# Side-chain replacements in a minibinder against a DUF4351 protein

The target was a bacterial DUF4351 domain-containing protein, possibly a single domain of it. Its binding site was a helical surface where hydrophobic side chains lay among charged and polar ones.

Target sequence: MPYLSTIERMAIKRGFEKGRSEGRSEGRSEGQALGQAELLARILRRRFGELPAWAERRLAQATSVQLEGWTDRVLDAATLEAVFD

Starting minibinder, 94 residues: SESIRQGYRALDILVKNNLDDEDGIKVAALLFQALQNAEDEEEFERVFKEKVKEIEDERVLKLAKKYGKIILKAMDSDFEDEEELEEFIEEEES

Folding the sequences together gives this model.
């Protein structure tokens, strides 16, 4: 079987940092995820104003994967709710 | 990595101090996306340069280049605390 795609090799390279035992991981710390959430919250407030409680709860509980997806949508979403879809 | 964490800290300060109009919000989001797709400074620079190629608006392009360079400089430096980083960012912005 021919493997891995260029994209998969890039993802492995990005996740080669310490601590990988199986599957891919990016080695991101809990502190980095908290910093990402705070930064996204700041950008959202500038775009949409004061955040409702539900949005703050989503940000407080967010994983790195969720934060990445929401950040990708922050410019294109027409409403705050659409960012979190 | 520690350099990427420093990049996020620098971007947060830039957003607090500046990047509060429509163009600035676009720049902040683009830099954020570059940071989340990078494991270290070298990769951030590469991803950032690719994103810059897609920018059509001259003001957004100018701001992105300016603040991307500031983040790269912050990644190359050691700071004892957030206040020292904040002072560095403020000097680079002036």
């Amino acid at each position: 079987m021919p493997y891995l795609s260029t994209i998969e090799r890039m993802a492995i390279k990005r996740g080669f940092e310490k601590g990988r035992s199986e599957g891919r991981s990016e080695g991101r710390s809990e502190g980095q995820a908290l910093g990402q959430a705070e930064l996204l919250a700041r950008i959202l407030r500038r775009r949409f104003g004061e955040l409702p409680a539900w949005a703050e709860r989503r940000l407080a509980q967010a994983t790195s994967v969720q934060l990445e997806g929401w950040t990708d949508r922050v410019l294109d979403a027409a409403t705050l709710e659409a960012v979190f879809d | 990595s520690e350099s990427i964490r420093q990049g996020y800290r620098a971007l947060d300060i830039l957003v607090k101090n500046n990047l509060d109009d429509e163009d600035g919000i676009k720049v902040a989001a683009l830099l954020f996306q570059a940071l989340q797709n990078a494991e270290d400074e070298e990769e951030f620079e590469r991803v950032f340069k690719e994103k810059v190629k897609e920018i059509e608006d001259e003001r957004v392009l100018k701001l992105a280049k300016k603040y991307g360079k500031i983040i790269l400089k912050a990644m190359d430096s050691d700071f004892e605390d957030e206040e020292e980083l904040e002072e560095f960012i403020e000097e680079e912005e002036s």

All structures and binding changes here were computed by a model that assessed predicted interfaces, and none was measured.

Initially, the binder's first helix lay against target Gln36, Leu39, Arg42 and Arg46. Its second helix reached across to Thr71 and Leu75. Each step altered the incumbent, the best design so far, and was compared with it. Replaced residues are always the binder's.

## Step 1: Arg5 to Ala

Replacing Arg5 with Ala in helix 1 left predicted affinity about the same. The arginine had only grazed target Gln32, and alanine made no lasting contact. The pose shifted, and the starting design remained the incumbent.

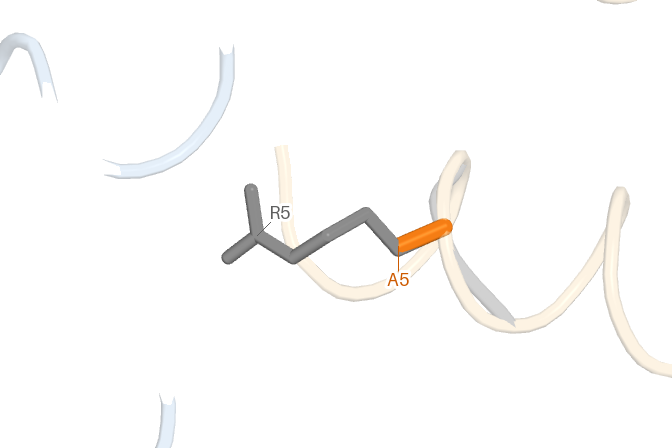
Arg5 to Ala, with the old side chain gray and the new orange; target residues, blue in close-ups, are too distant to appear. The close-ups each come from a single predicted structure, whose polar contacts are dashed; the text counts only contacts that most of the models share.

## Step 2: Asp12 to Val and Lys26 to Tyr

This pair was predicted to bind worse. Asp12, in helix 1, had formed a salt bridge with target Arg42, while Lys26, in helix 2, had rested on target Leu75. The variant could not be placed reliably. Losing the charge pair was a plausible cause, but either replacement could have contributed.

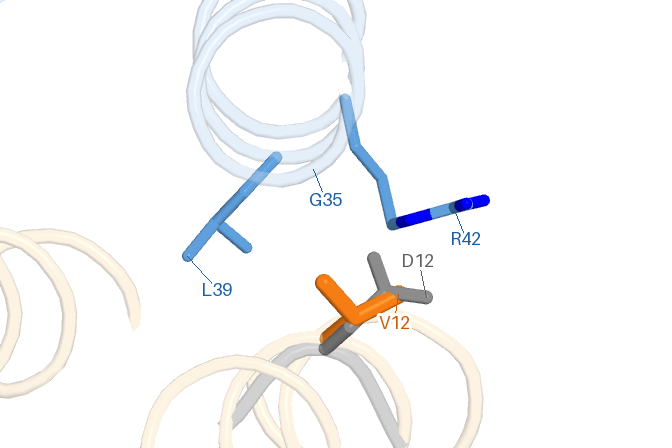
Asp12 to Val, overlaid on the earlier pose near target Gly35, Leu39 and Arg42.

## Step 3: Ser1 to Ala and Gln36 to Val

Together, these replacements scarcely altered predicted affinity and were not kept. The terminal Ser1 had been marginal to the interface. In helix 2, valine preserved the packing against target Glu68 and Thr71 but gave up glutamine's hydrogen bonds to the Glu68 backbone and Asp72. Those bonds appeared dispensable in the shifted pose.

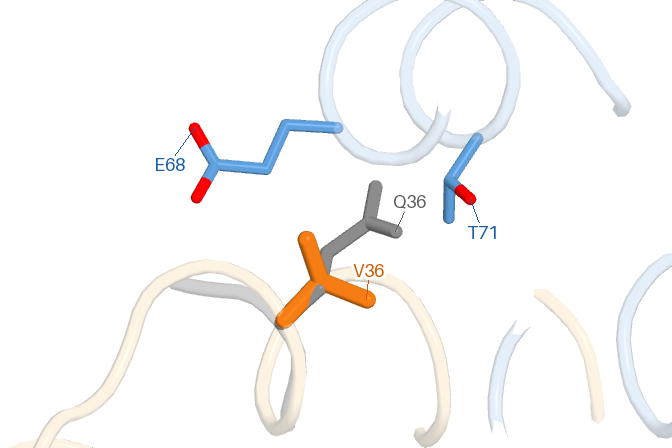
Gln36 to Val beside target Glu68 and Thr71.

## Step 4: Lys16 to Arg and Leu35 to Gly

The double replacement underperformed in silico and yielded no dependable pose. Lys16, in helix 1, had lain against target Arg42 and made a backbone hydrogen bond to Arg46. Leu35 had no regular target contact, but glycine there may have destabilized helix 2. The two effects could not be separated.

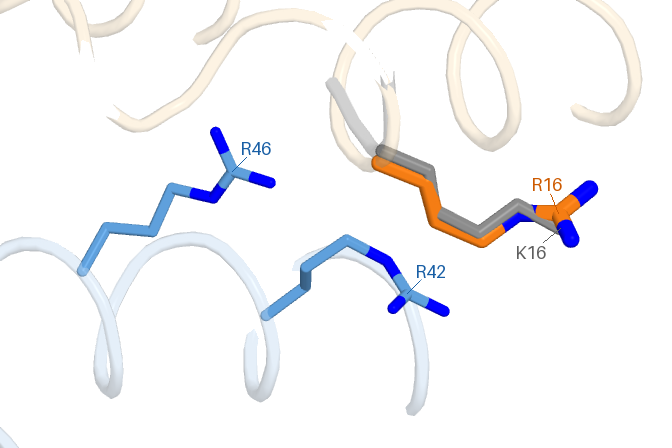
Lys16 to Arg, overlaid on the earlier pose near target Arg42 and Arg46.

## Step 5: Ile4 to Tyr and Glu39 to Gln

Predicted affinity was lower with this pair. Ile4 in helix 1 and Glu39 in a loop had merely brushed target Gln32 and Arg28, respectively, and neither new residue held a contact. The binder shifted and its Asp20 left target Arg46, which may have contributed.

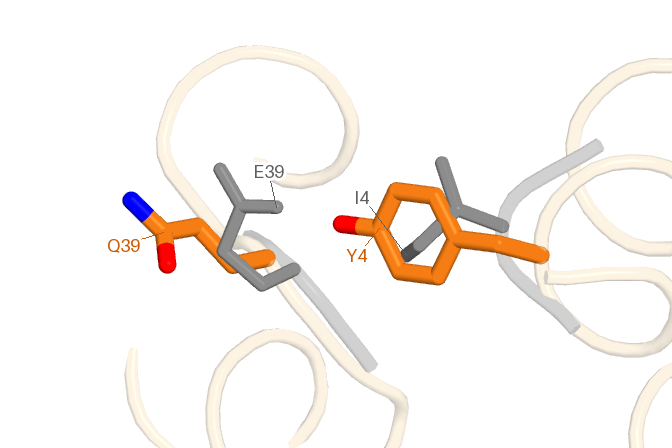
Ile4 to Tyr and Glu39 to Gln, with no target residue close enough to draw.

## Step 6: Glu92 to Leu

Leucine at position 92 was expected to enhance affinity, and the variant became the incumbent. Neither side chain at this helix 5 position engaged the target. Elsewhere, binder Gln33 gained packing against target Thr71 and Asp72, while binder Ala28 lost target Ile43. Any benefit was presumably indirect.

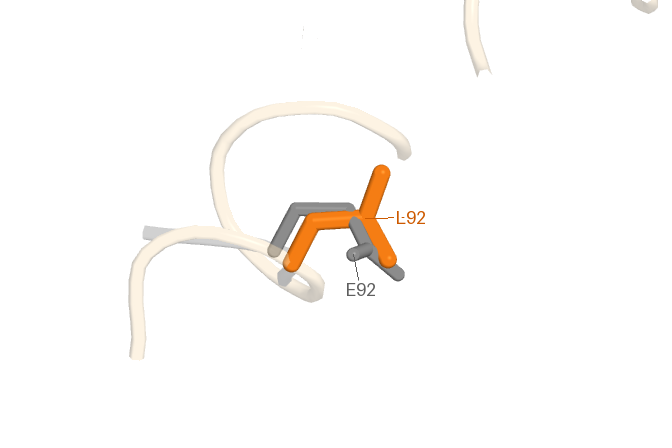
Glu92 to Leu, with no target residue within drawing range.

## Step 7: Gln33 to Lys

Lysine at this helix 2 position outperformed glutamine in silico and was carried forward. It still lay against target Thr71 and Asp72, although the hydrogen bond to the Thr71 backbone disappeared. A positive charge beside Asp72 probably helped. Binder Val15 and Ala28 also gained packing on target Ile43, while binder Gln36 lost its hydrogen bonds to target Glu68 and Asp72.

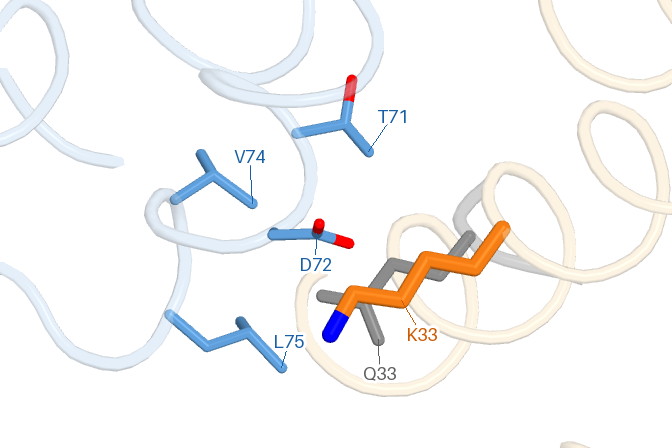
Gln33 to Lys among target Thr71, Asp72, Val74 and Leu75.

## Step 8: Arg5 to Val and Val27 to Ala

This variant was predicted to bind far worse. The binder moved, bringing Val5 against target Phe16, while position 27 in helix 2 stayed off the interface. Binder Val15 left target Ile43, and both Val15 and Lys16 lost their backbone hydrogen bonds to target Arg46. A new one from binder Leu19 apparently did not compensate.

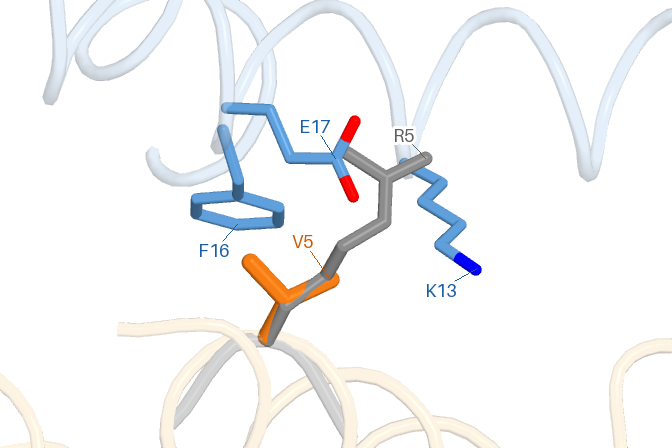
Arg5 to Val near target Lys13, Phe16 and Glu17.

## Step 9: Val15 to Phe and Ala29 to Arg

Predicted affinity fell sharply with these replacements, and no trustworthy complex emerged. Val15, in helix 1, had fitted against target Arg42 and Ile43, and Ala29, in helix 2, against Leu75. Either larger side chain might have crowded the interface, and arginine also brought charge to a hydrophobic patch.

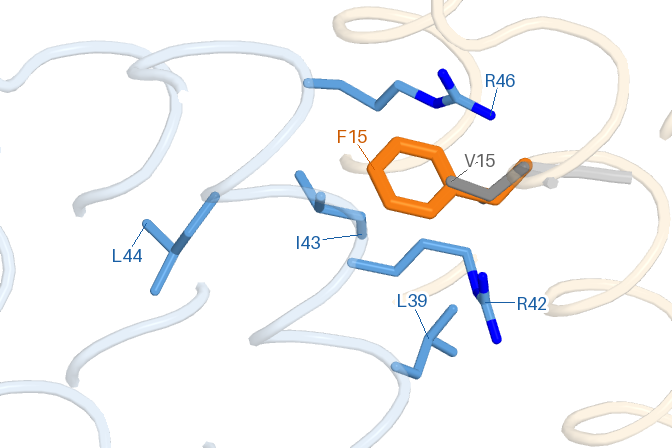
Val15 to Phe, overlaid on the earlier pose near target Leu39, Arg42, Ile43 and Arg46.

## Step 10: Asp20 to Val

Valine in this loop was predicted to bind about as well as aspartate, so the incumbent stood. Both leaned on target Arg46, suggesting that the contact did not require a negative charge.

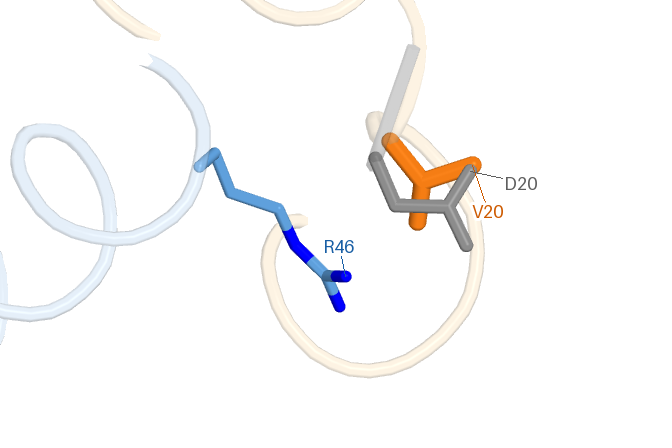
Asp20 to Val beside target Arg46.

## Step 11: Lys26 to Glu

Reversing the charge at position 26 was expected to reduce affinity. Lysine had packed against target Leu75, whereas glutamate hardly reached it. Lysine's longer hydrocarbon stem probably covered the leucine better.

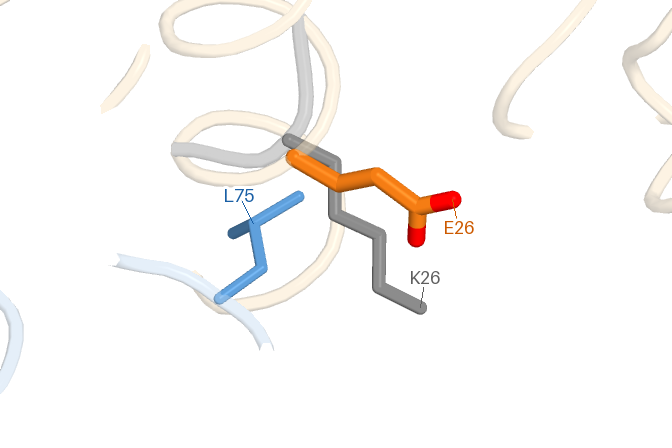
Lys26 to Glu beside target Leu75.

## Step 12: Phe32 to Tyr

Predicted affinity was much lower with tyrosine. Phe32 had projected from helix 2 into a largely nonpolar pocket formed by target Gln36, Leu39, Leu40, Ile43 and Thr71. The variant's placement was uncertain, but the added hydroxyl probably lacked room or a hydrogen-bonding partner.

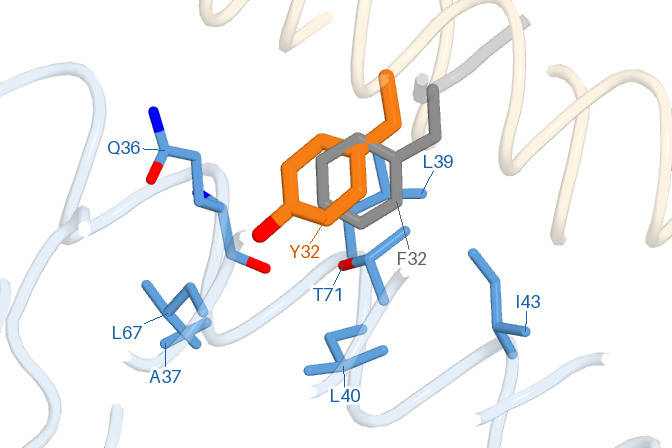
Phe32 to Tyr among target Gln36, Leu39, Leu40, Ile43 and Thr71.

## Step 13: Gln36 to His

Histidine underperformed by a wide margin in silico. In the incumbent, binder Gln36 had hydrogen-bonded to target Gln36 and Thr71 and packed against Glu68 and Thr71. Histidine kept target Gln36 and Glu68 but exchanged Thr71 for Ser64. Valine had preserved Thr71 packing in step 3, so losing that packing may have been the cost.

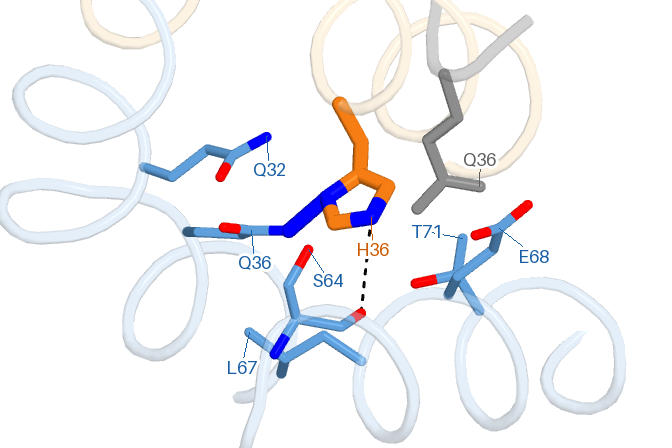
Gln36 to His near target Gln36, Ser64, Glu68 and Thr71.

## Step 14: Asp12 to Leu

This replacement was expected to reduce affinity greatly, and it left the binding mode unresolved. Leucine could not reproduce aspartate's salt bridge with target Arg42. As with valine in step 2, the missing carboxylate was a likely cause, and here it was tested alone.

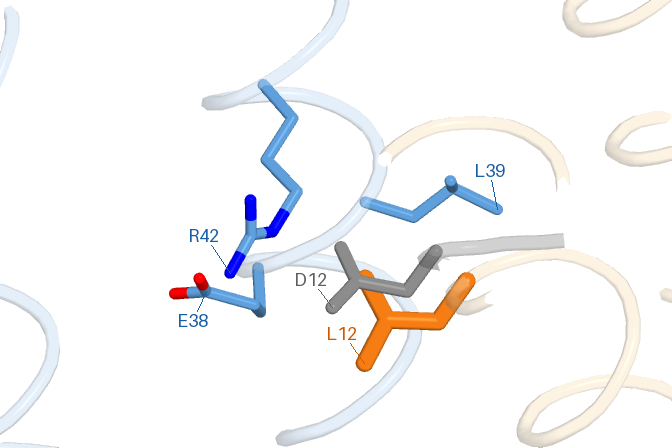
Asp12 to Leu near target Glu38, Leu39 and Arg42.

## Step 15: Arg5 to Lys and Val15 to Ala

The pair was predicted to bind much worse, with no convincing pose. Arg5 had only skimmed target Lys18, whereas Val15 had sat against Arg42 and Ile43. Together with step 9, this hinted that position 15 needed a medium-sized side chain, although neither step isolated it.

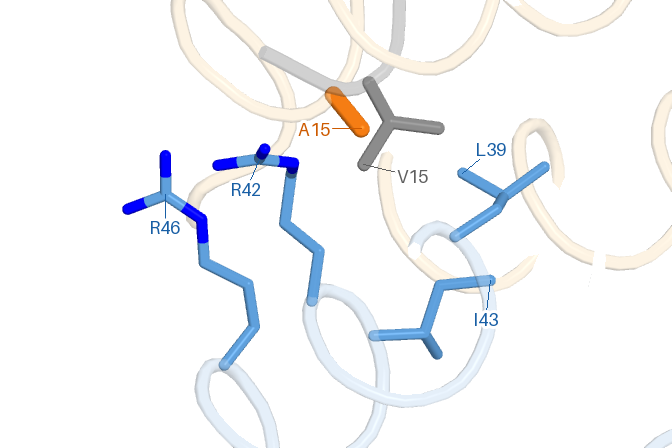
Val15 to Ala near target Leu39, Arg42, Ile43 and Arg46.

## Step 16: Lys16 to Glu

Glutamate at position 16 lowered predicted affinity. It retained the packing on target Arg42 and the backbone hydrogen bond to Arg46, and even added a salt bridge with Arg42. These contacts did not explain the decline.

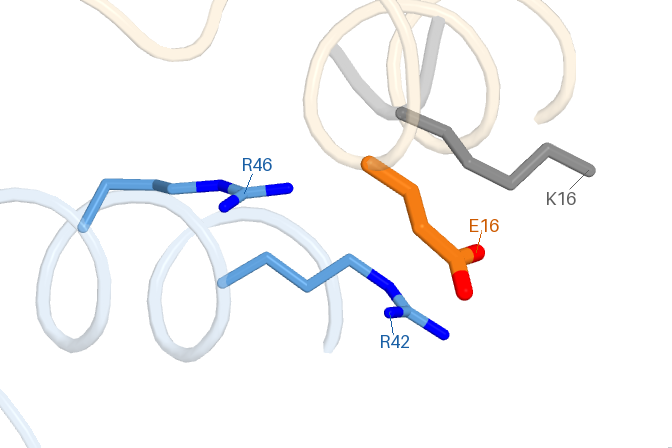
Lys16 to Glu beside target Arg42 and Arg46.

## Step 17: Asp20 to Val and Ala29 to Val

This combination was predicted to bind far better and became the incumbent. Val20 stayed against target Arg46, while Val29 extended alanine's contact with target Leu75 to include Val74. Since Val20 alone had changed little in step 10, the gain probably came from Val29 filling that hydrophobic patch more fully.

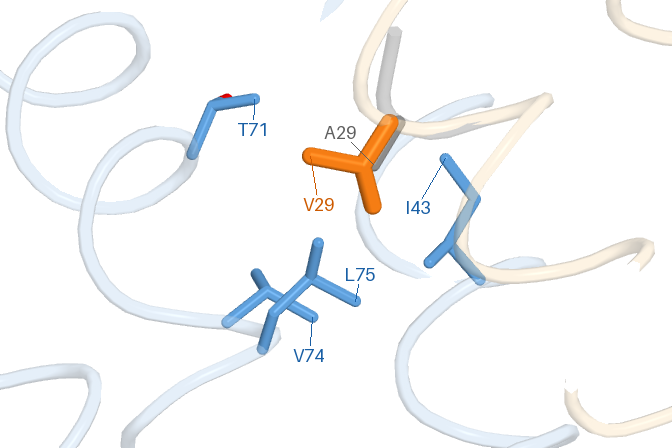
Ala29 to Val among target Ile43, Thr71, Val74 and Leu75.

## The resulting design

The best design overall carried Asp20 to Val, Ala29 to Val, Gln33 to Lys and Glu92 to Leu. Its predicted affinity was far higher than the starting design's. In its confidently modelled interface, binder Lys33 formed a salt bridge with target Asp72.

Final sequence: SESIRQGYRALDILVKNNLVDEDGIKVAVLLFKALQNAEDEEEFERVFKEKVKEIEDERVLKLAKKYGKIILKAMDSDFEDEEELEEFIEELES

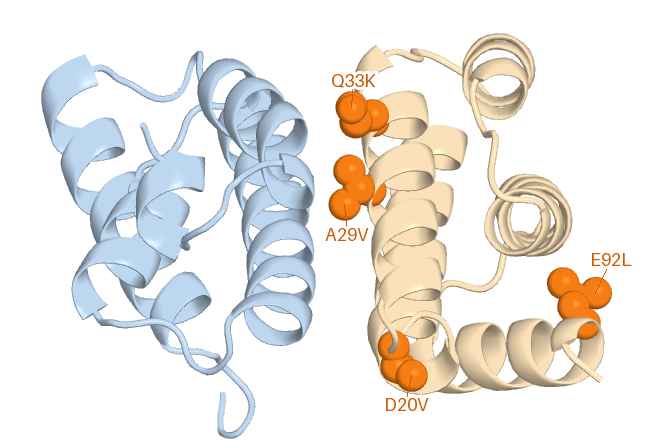
The final complex, with the target pale blue, the binder pale orange and side chains that differ from the start as orange spheres.

## What the target wants from a binder

The predictions favored a hydrophobic center: binder Phe32 against target Leu39, Leu40 and Ile43, Val15 beside Ile43, and Val29 against Val74 and Leu75, with Lys26 also covering Leu75. Around it, they favored complementary charges, with binder Asp12 facing target Arg42 and Lys33 facing Asp72. Well-performing designs also kept backbone hydrogen bonds from binder positions 15 and 16 to target Arg46, and packing from position 36 onto target Thr71. Position 20 accepted aspartate or valine, and Leu92 helped from outside the interface.

The predictions disfavored tyrosine at binder position 32, hydrophobic residues at 12, histidine at 36, and glutamate at 16 or 26. On the weaker evidence of paired replacements, they also argued against resizing Val15 or placing arginine at 29.